An aspartate sits on a loop at one edge of an otherwise helical patch of the superoxide dismutase from Lentisphaerota, the target of the 91-residue minibinder examined here. Beside it, small and hydrophobic side chains lie among lysines and arginines. Nothing has been tested at the bench, and all structures and effects on binding are computed.

The target sequence, possibly a single domain of the protein, is: MKKMISAAVCLLLAGSIHLYAHCQIPCGIYNDPLRTSMIYEDLNTIDKSVAAIRKLSGEKTIDYNQLVRWINNKDLHAQKIQTVVSEYFMTQRIVPVKPGEKGYAEYVTQITLLHSLLIDAMKAKQSVDPAITVRMRATLKAFEKAYPPAAIHHEH

The starting binder is: QNYYNNYYDEDFAKDFLDDFPEEAKKYLASSSGSDDDDSSKSEKFEEEVKIIFKEFEKEIKKAKKNGDSAAIFKAFEKAVDKLFEAFKRNA

Predicted structure:
Amino acid sequence: MKKMISAAVCLLLAGSIHLYAHCQIPCGIYNDPLRTSMIYEDLNTIDKSVAAIRKLSGEKTIDYNQLVRWINNKDLHAQKIQTVVSEYFMTQRIVPVKPGEKGYAEYVTQITLLHSLLIDAMKAKQSVDPAITVRMRATLKAFEKAYPPAAIHHEH
Amino acid sequence: QNYYNNYYDEDFAKDFLDDFPEEAKKYLASSSGSDDDDSSKSEKFEEEVKIIFKEFEKEIKKAKKNGDSAAIFKAFEKAVDKLFEAFKRNA
Repeated sequence: MKKMISAAVCLLLAGSIHLYAHCQIPCGIYNDPLRTSMIYEDLNTIDKSVAAIRKLSGEKTIDYNQLVRWINNKDLHAQKIQTVVSEYFMTQRIVPVKPGEKGYAEYVTQITLLHSLLIDAMKAKQSVDPAITVRMRATLKAFEKAYPPAAIHHEH
Repeated sequence: QNYYNNYYDEDFAKDFLDDFPEEAKKYLASSSGSDDDDSSKSEKFEEEVKIIFKEFEKEIKKAKKNGDSAAIFKAFEKAVDKLFEAFKRNA
């Protein structure tokens, strides 16, 4: 039903990203809320995939083709989270701060939360434990609180 | 010295622990198909959360009184572990 919508959205996003890669991401325009909404959408898709895998695995006759499709979908969306976290936030948005300088504690908090998201996304590829995405949502909310809105924040 | 003592304040750690039960409750409500049977799982989980937080607050007060930075991190880890176990029991 909506299970195939996530795959179609991934294909559309992948195609758009390829086109933009040749044309470059717009310079000087950051859209942090767009990027975090992409992560939440990937978490929703992982949750649906985990639920489907757990249901299919418990059935008397296992549809292995659908099971593999849901596993691949889960892993794809976990990878998409790692891509946004590493390539957008860690590479382009979080500016390193040296020990002893103003903002160092905030910088370390931000990087630690992003690193936890990367590790948990890896764990989401390795299991069907719904506690992983619950933790990822809490970590992302904590990151949003630790990373103030881009429009006004200047802590250098 | 532990990681949270050097890089986080306790307000941040407390905010994180508040967010996890909120997300866990949302999951429990959505994964159960919205029947009334599932409201008792969410209520049971919330009761376990209250107990876990009472223990956490007590441990943090003791750690601050004693100046024990490592105990702050251990209290955070313990609360997170207990929240995960409570979630798994009710999911």

Each mutant carries one change to the binder and is compared with the template, meaning the best design so far.

F84M replaces a phenylalanine in the binder's third helix, whose contacts are unknown because the starting design cannot be placed reliably on the target. The mutation is predicted to enhance affinity greatly, and this mutant becomes the template. The complex is now well defined, with M84 against the target's A131 and R135. A flexible methionine probably fits this surface more easily than a rigid ring.

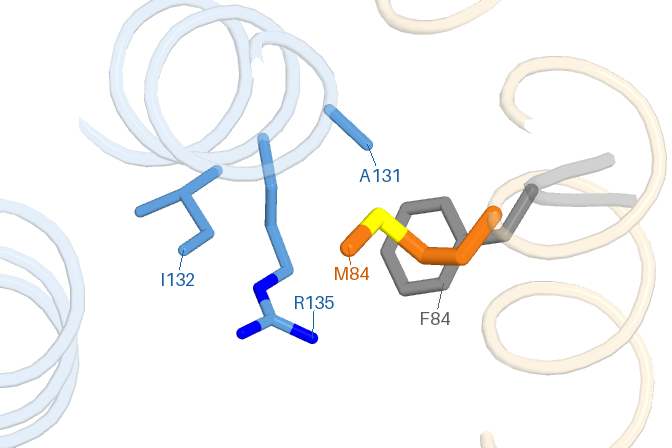
F84M beside target residues A131, I132 and R135, with the old side chain gray, the new one orange and the target's residues blue. Here and below, any dashes link polar atoms that lie close in one sampled model; the text counts only contacts that most of the models share.

Y27K, in the first helix, removes a tyrosine that rests on the target's P130. The mutant is modelled to bind far more loosely. The binder adopts a different pose, in which K27 only grazes the target's D47 and A51. Aromatic rings stack well on proline, and this pairing may help fix the original orientation.

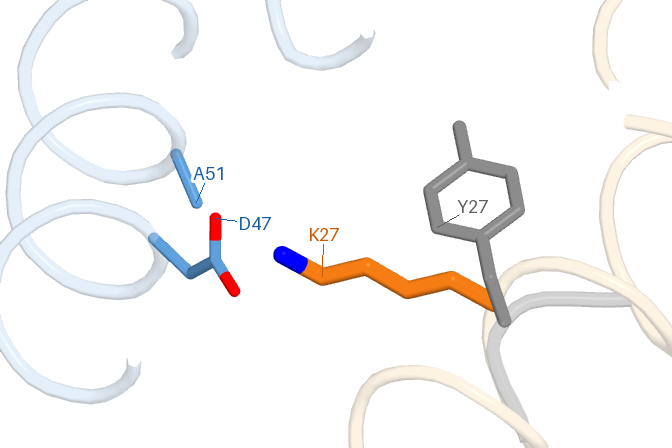
Y27K with target residues D47 and A51.

E23D shortens a first-helix glutamate that lies against the target's R137 and forms a salt bridge with its K141. Predicted binding falls sharply, and no reliable pose remains. Since the charge is retained, the loss suggests that reach matters, or that aspartate's weaker preference for helices is costly.

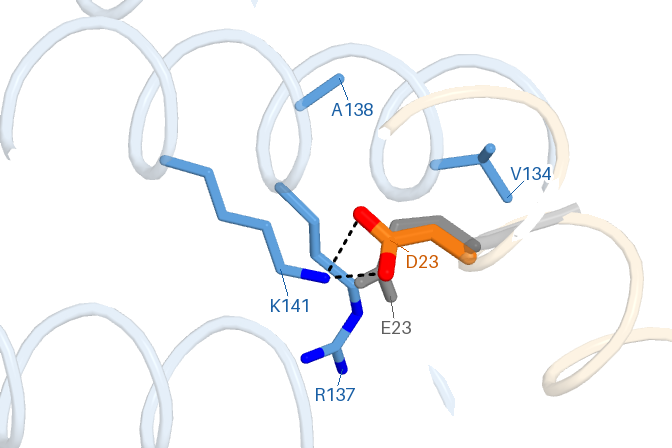
E23D near target residues R137 and K141.

F12A trims away a first-helix ring that contacts the target's L113 and A142. This is expected to weaken binding severely. The mutant has no well-defined placement, presumably because a methyl group cannot cover the hydrophobic surface between those residues.

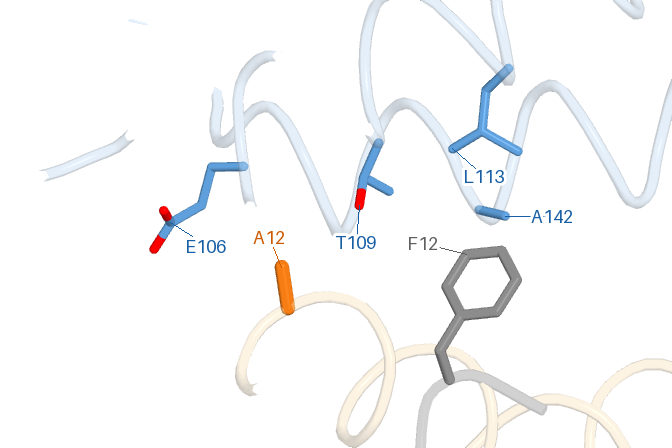
F12A near target residues L113 and A142.

K88R exchanges a third-helix lysine that lies against the target's loop aspartate, D129, and pairs with its charge. The variant is predicted to gain affinity and becomes the template, carrying F84M with it. R88 keeps the salt bridge and also reaches the target's A131. Elsewhere, binder M84 picks up the target's I132, and binder Y7 trades V108 for L113. The broader guanidinium group may seat this end of the helix more snugly.

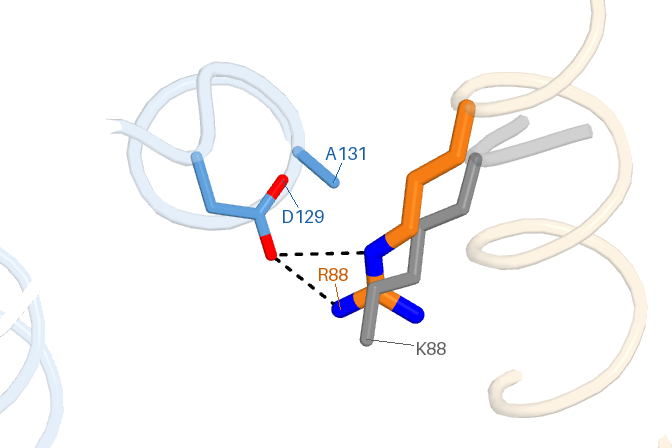
K88R with target residues D129 and A131.

V80A shrinks a third-helix valine that only brushes the target's R135. The model rates the mutation as affinity-reducing. A80 makes no lasting contact, and although binder F16 gains R135, it loses T139, while binder Y7 and M84 lose L113 and I132, respectively. The valine may therefore serve mainly to support its neighbors.

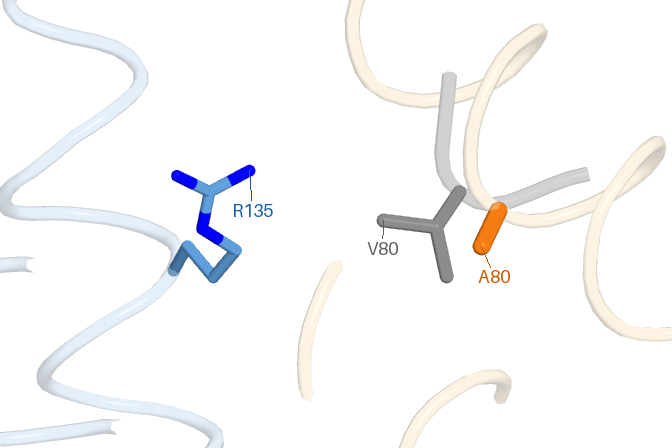
V80A with target residue R135.

D19Q neutralizes a first-helix aspartate that contacts the target's K141 and forms a salt bridge with its K145. The mutant is predicted to bind more loosely. Q19 lies against A138 and K141, but the salt bridge is gone, as is the contact of binder M84 with I132. The added packing apparently cannot replace the charge pair.

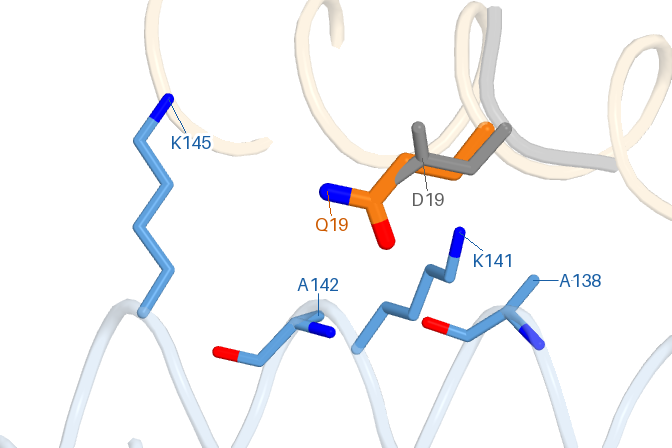
D19Q among target residues A138, K141 and K145.

D19K gives the same aspartate, beside the target's K141 and K145, the opposite charge. Computed binding is down. K19 contacts A138 and K141, and binder M84 again loses I132, although binder D15 and F20 gain K145 and A138, respectively. As glutamine also falls short, the missing acid is a likelier common cause than repulsion alone.

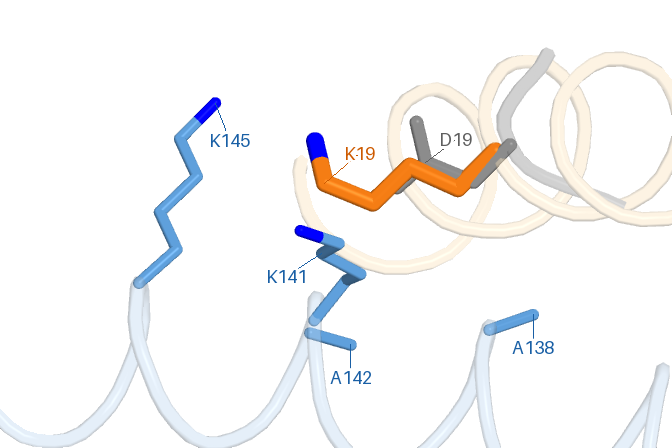
D19K among target residues A138, K141 and K145.

E23K reverses the charge of the glutamate that, in the present template, lies against the target's R137. It is expected to weaken binding greatly. No dependable pose emerges, plausibly because lysine supplies positive charge next to the target's R137 and K141, where glutamate offers a complementary one.

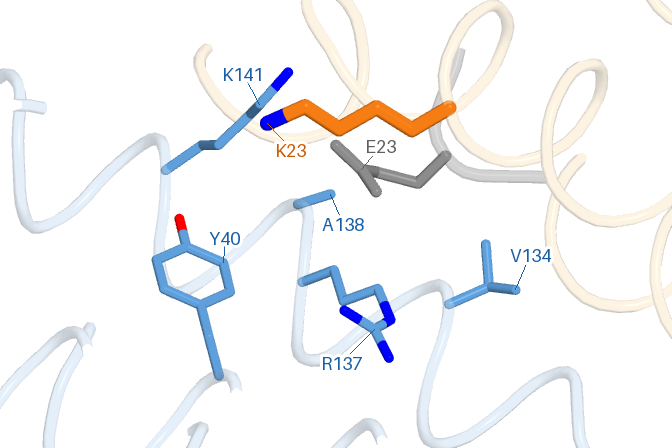
E23K near target residues R137 and K141.

K26Y replaces a first-helix lysine that has no persistent contact with the target. The variant is predicted to lose affinity. Y26 finds no partner either, yet the pose shifts and binder M84 leaves the target's I132. The contacts at position 26 do not explain this result.

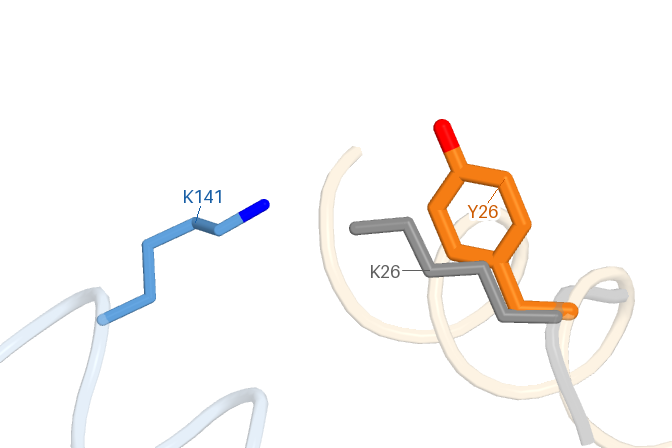
K26Y with target residue K141.

E23V puts a short, branched hydrophobic residue in place of the glutamate against the target's R137. The modelled effect is strongly affinity-reducing. V23 still touches R137, but the pose moves, and binder Y7 and R88 lose their packing on L113 and D129, respectively. Taken together, aspartate, lysine and valine suggest that this position needs both the length and the charge of glutamate.

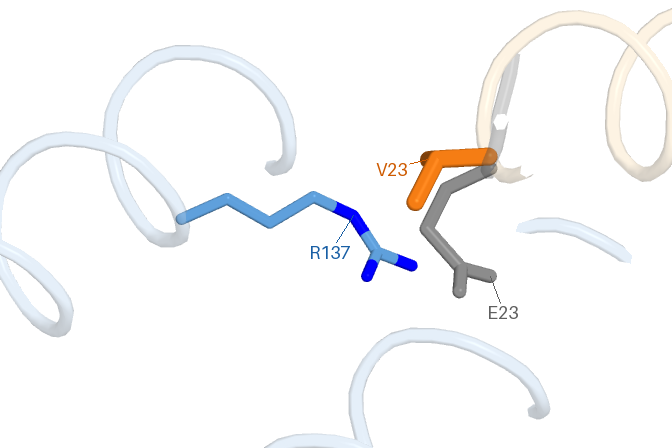
E23V with target residue R137.

D15I changes a first-helix aspartate that makes only glancing contact with the target's K145. The mutant is predicted to bind much more loosely. I15 actually packs against K145, so contacts alone do not account for the loss. Removing a negative charge from the vicinity of that lysine may contribute.

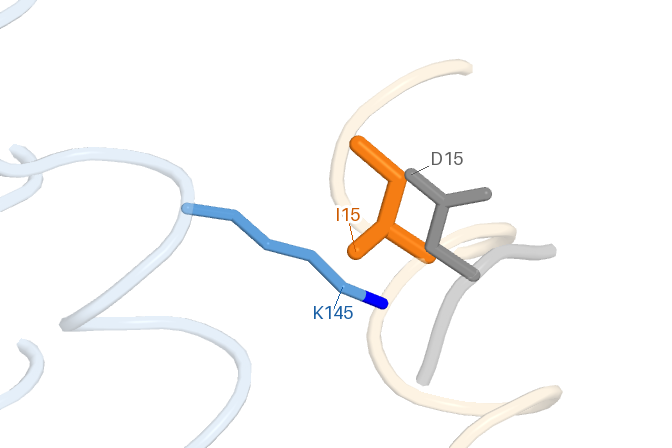
D15I with target residue K145.

A24P substitutes proline for a first-helix alanine at the fringe of the target's V134. Predicted binding drops steeply. P24 remains marginal to V134, but the pose shifts: binder Y7, F16 and D19 lose L113, T139 and the K145 salt bridge, respectively. Binder D9 and F12 now engage K145, and Y7 reaches A146. Proline cannot donate a backbone hydrogen bond and probably distorts the helix.

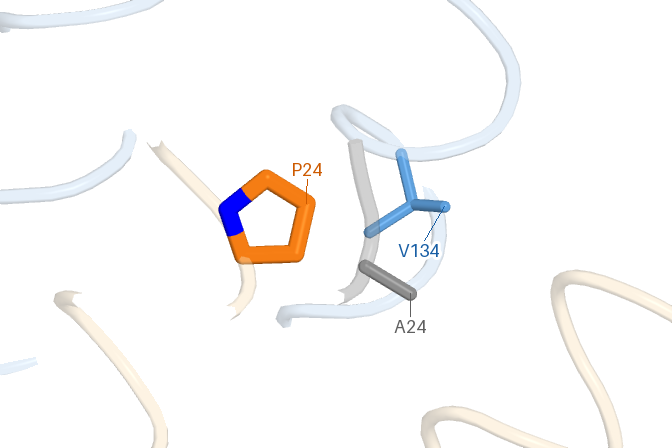
A24P with target residue V134.

Y7D replaces a tyrosine on a binder loop that covers the target's T109, T112 and L113. The mutation is expected to weaken binding drastically, and the binder can no longer be placed with confidence. A small carboxylate is presumably a poor substitute for a broad ring on this uncharged surface.

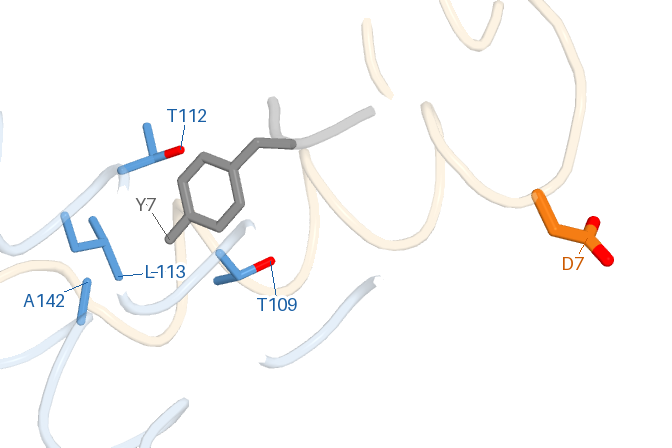
Y7D near target residues T109, T112 and L113.

F16W enlarges a first-helix ring that sits on the target's A138 and T139. The model predicts that this variant loses affinity. W16 retains only A138, and binder Y7 and M84 lose L113 and I132, respectively, while binder D15 gains K145. The indole seems too bulky, loosening contacts at both ends of the interface.

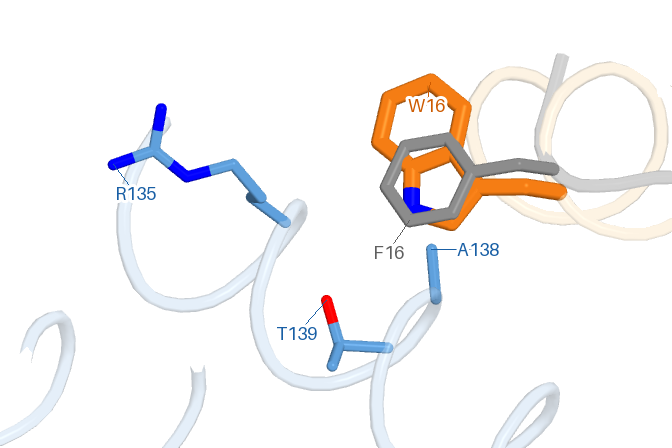
F16W near target residues A138 and T139.

R88Y removes the arginine that contacts the target's A131 and forms the salt bridge with its D129. The mutation is computed to be strongly affinity-reducing, leaving no trustworthy pose. Both lysine and arginine can pair with D129 and tyrosine cannot, so positive charge appears to be the main requirement.

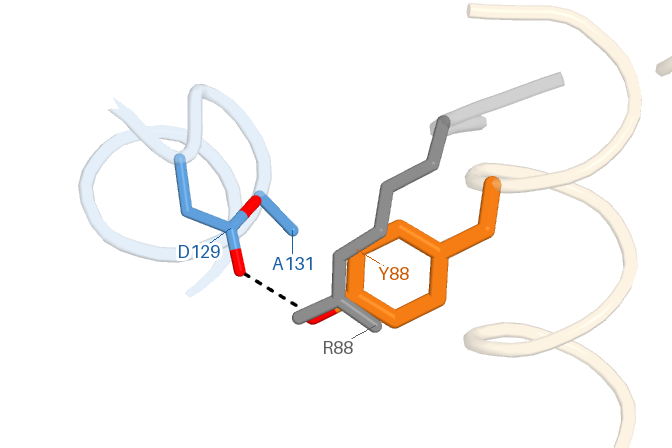
R88Y near target residues D129 and A131.

F20G strips the side chain from a first-helix position that packs against the target's V134 and R135. The mutant is predicted to bind far more loosely. It has no well-defined pose, probably because glycine both leaves a hydrophobic gap and destabilizes the helix.

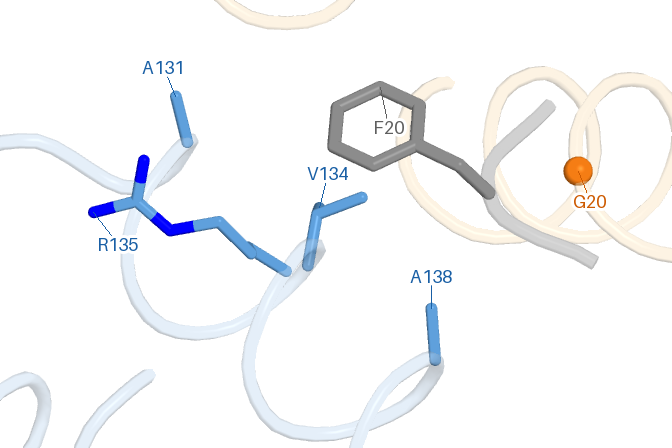
F20G near target residues V134 and R135.

The best design overall combines F84M and K88R. Its modelled interface is well defined, and it is predicted to bind far better than the starting design.

Its sequence is: QNYYNNYYDEDFAKDFLDDFPEEAKKYLASSSGSDDDDSSKSEKFEEEVKIIFKEFEKEIKKAKKNGDSAAIFKAFEKAVDKLMEAFRRNA

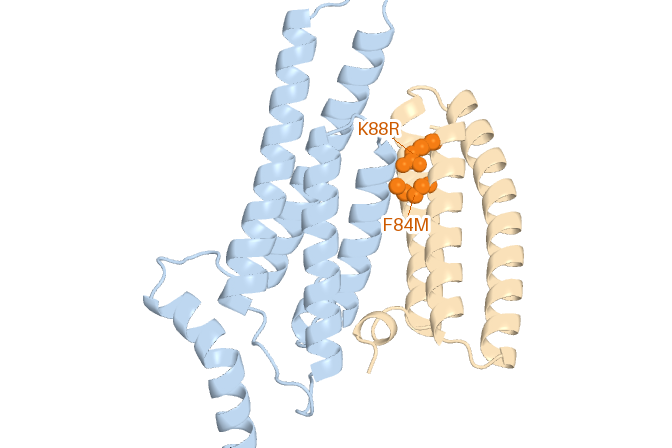
The final complex, with the target pale blue, the binder pale orange and the side chains that differ from the start as orange spheres.

For this target, the predictions favor a row of aromatic binder residues over the exposed nonpolar surface: Y7 on the target's T109, T112 and L113, F12 on L113 and A142, F16 on A138 and T139, F20 on V134 and R135, and Y27 on P130. From the third helix, they favor a flexible methionine at position 84 against the target's A131, I132 and R135, with valine retained at 80. Binder F87 also covers P130, A131 and V134, although its contribution is untested.

Around this core, the predictions favor complementary charges: arginine at binder position 88 for the target's D129, aspartates at 15 and 19 near its K145, and glutamate at 23 beside its R137. Binder E22, also untested, pairs with the target's K141. The changes to avoid are replacing the aromatics with small or charged residues, enlarging F16, removing or reversing the tested charges, shortening E23, and placing proline or glycine in the first helix. Even K26, which has no lasting contact with the target, is better kept than changed to tyrosine.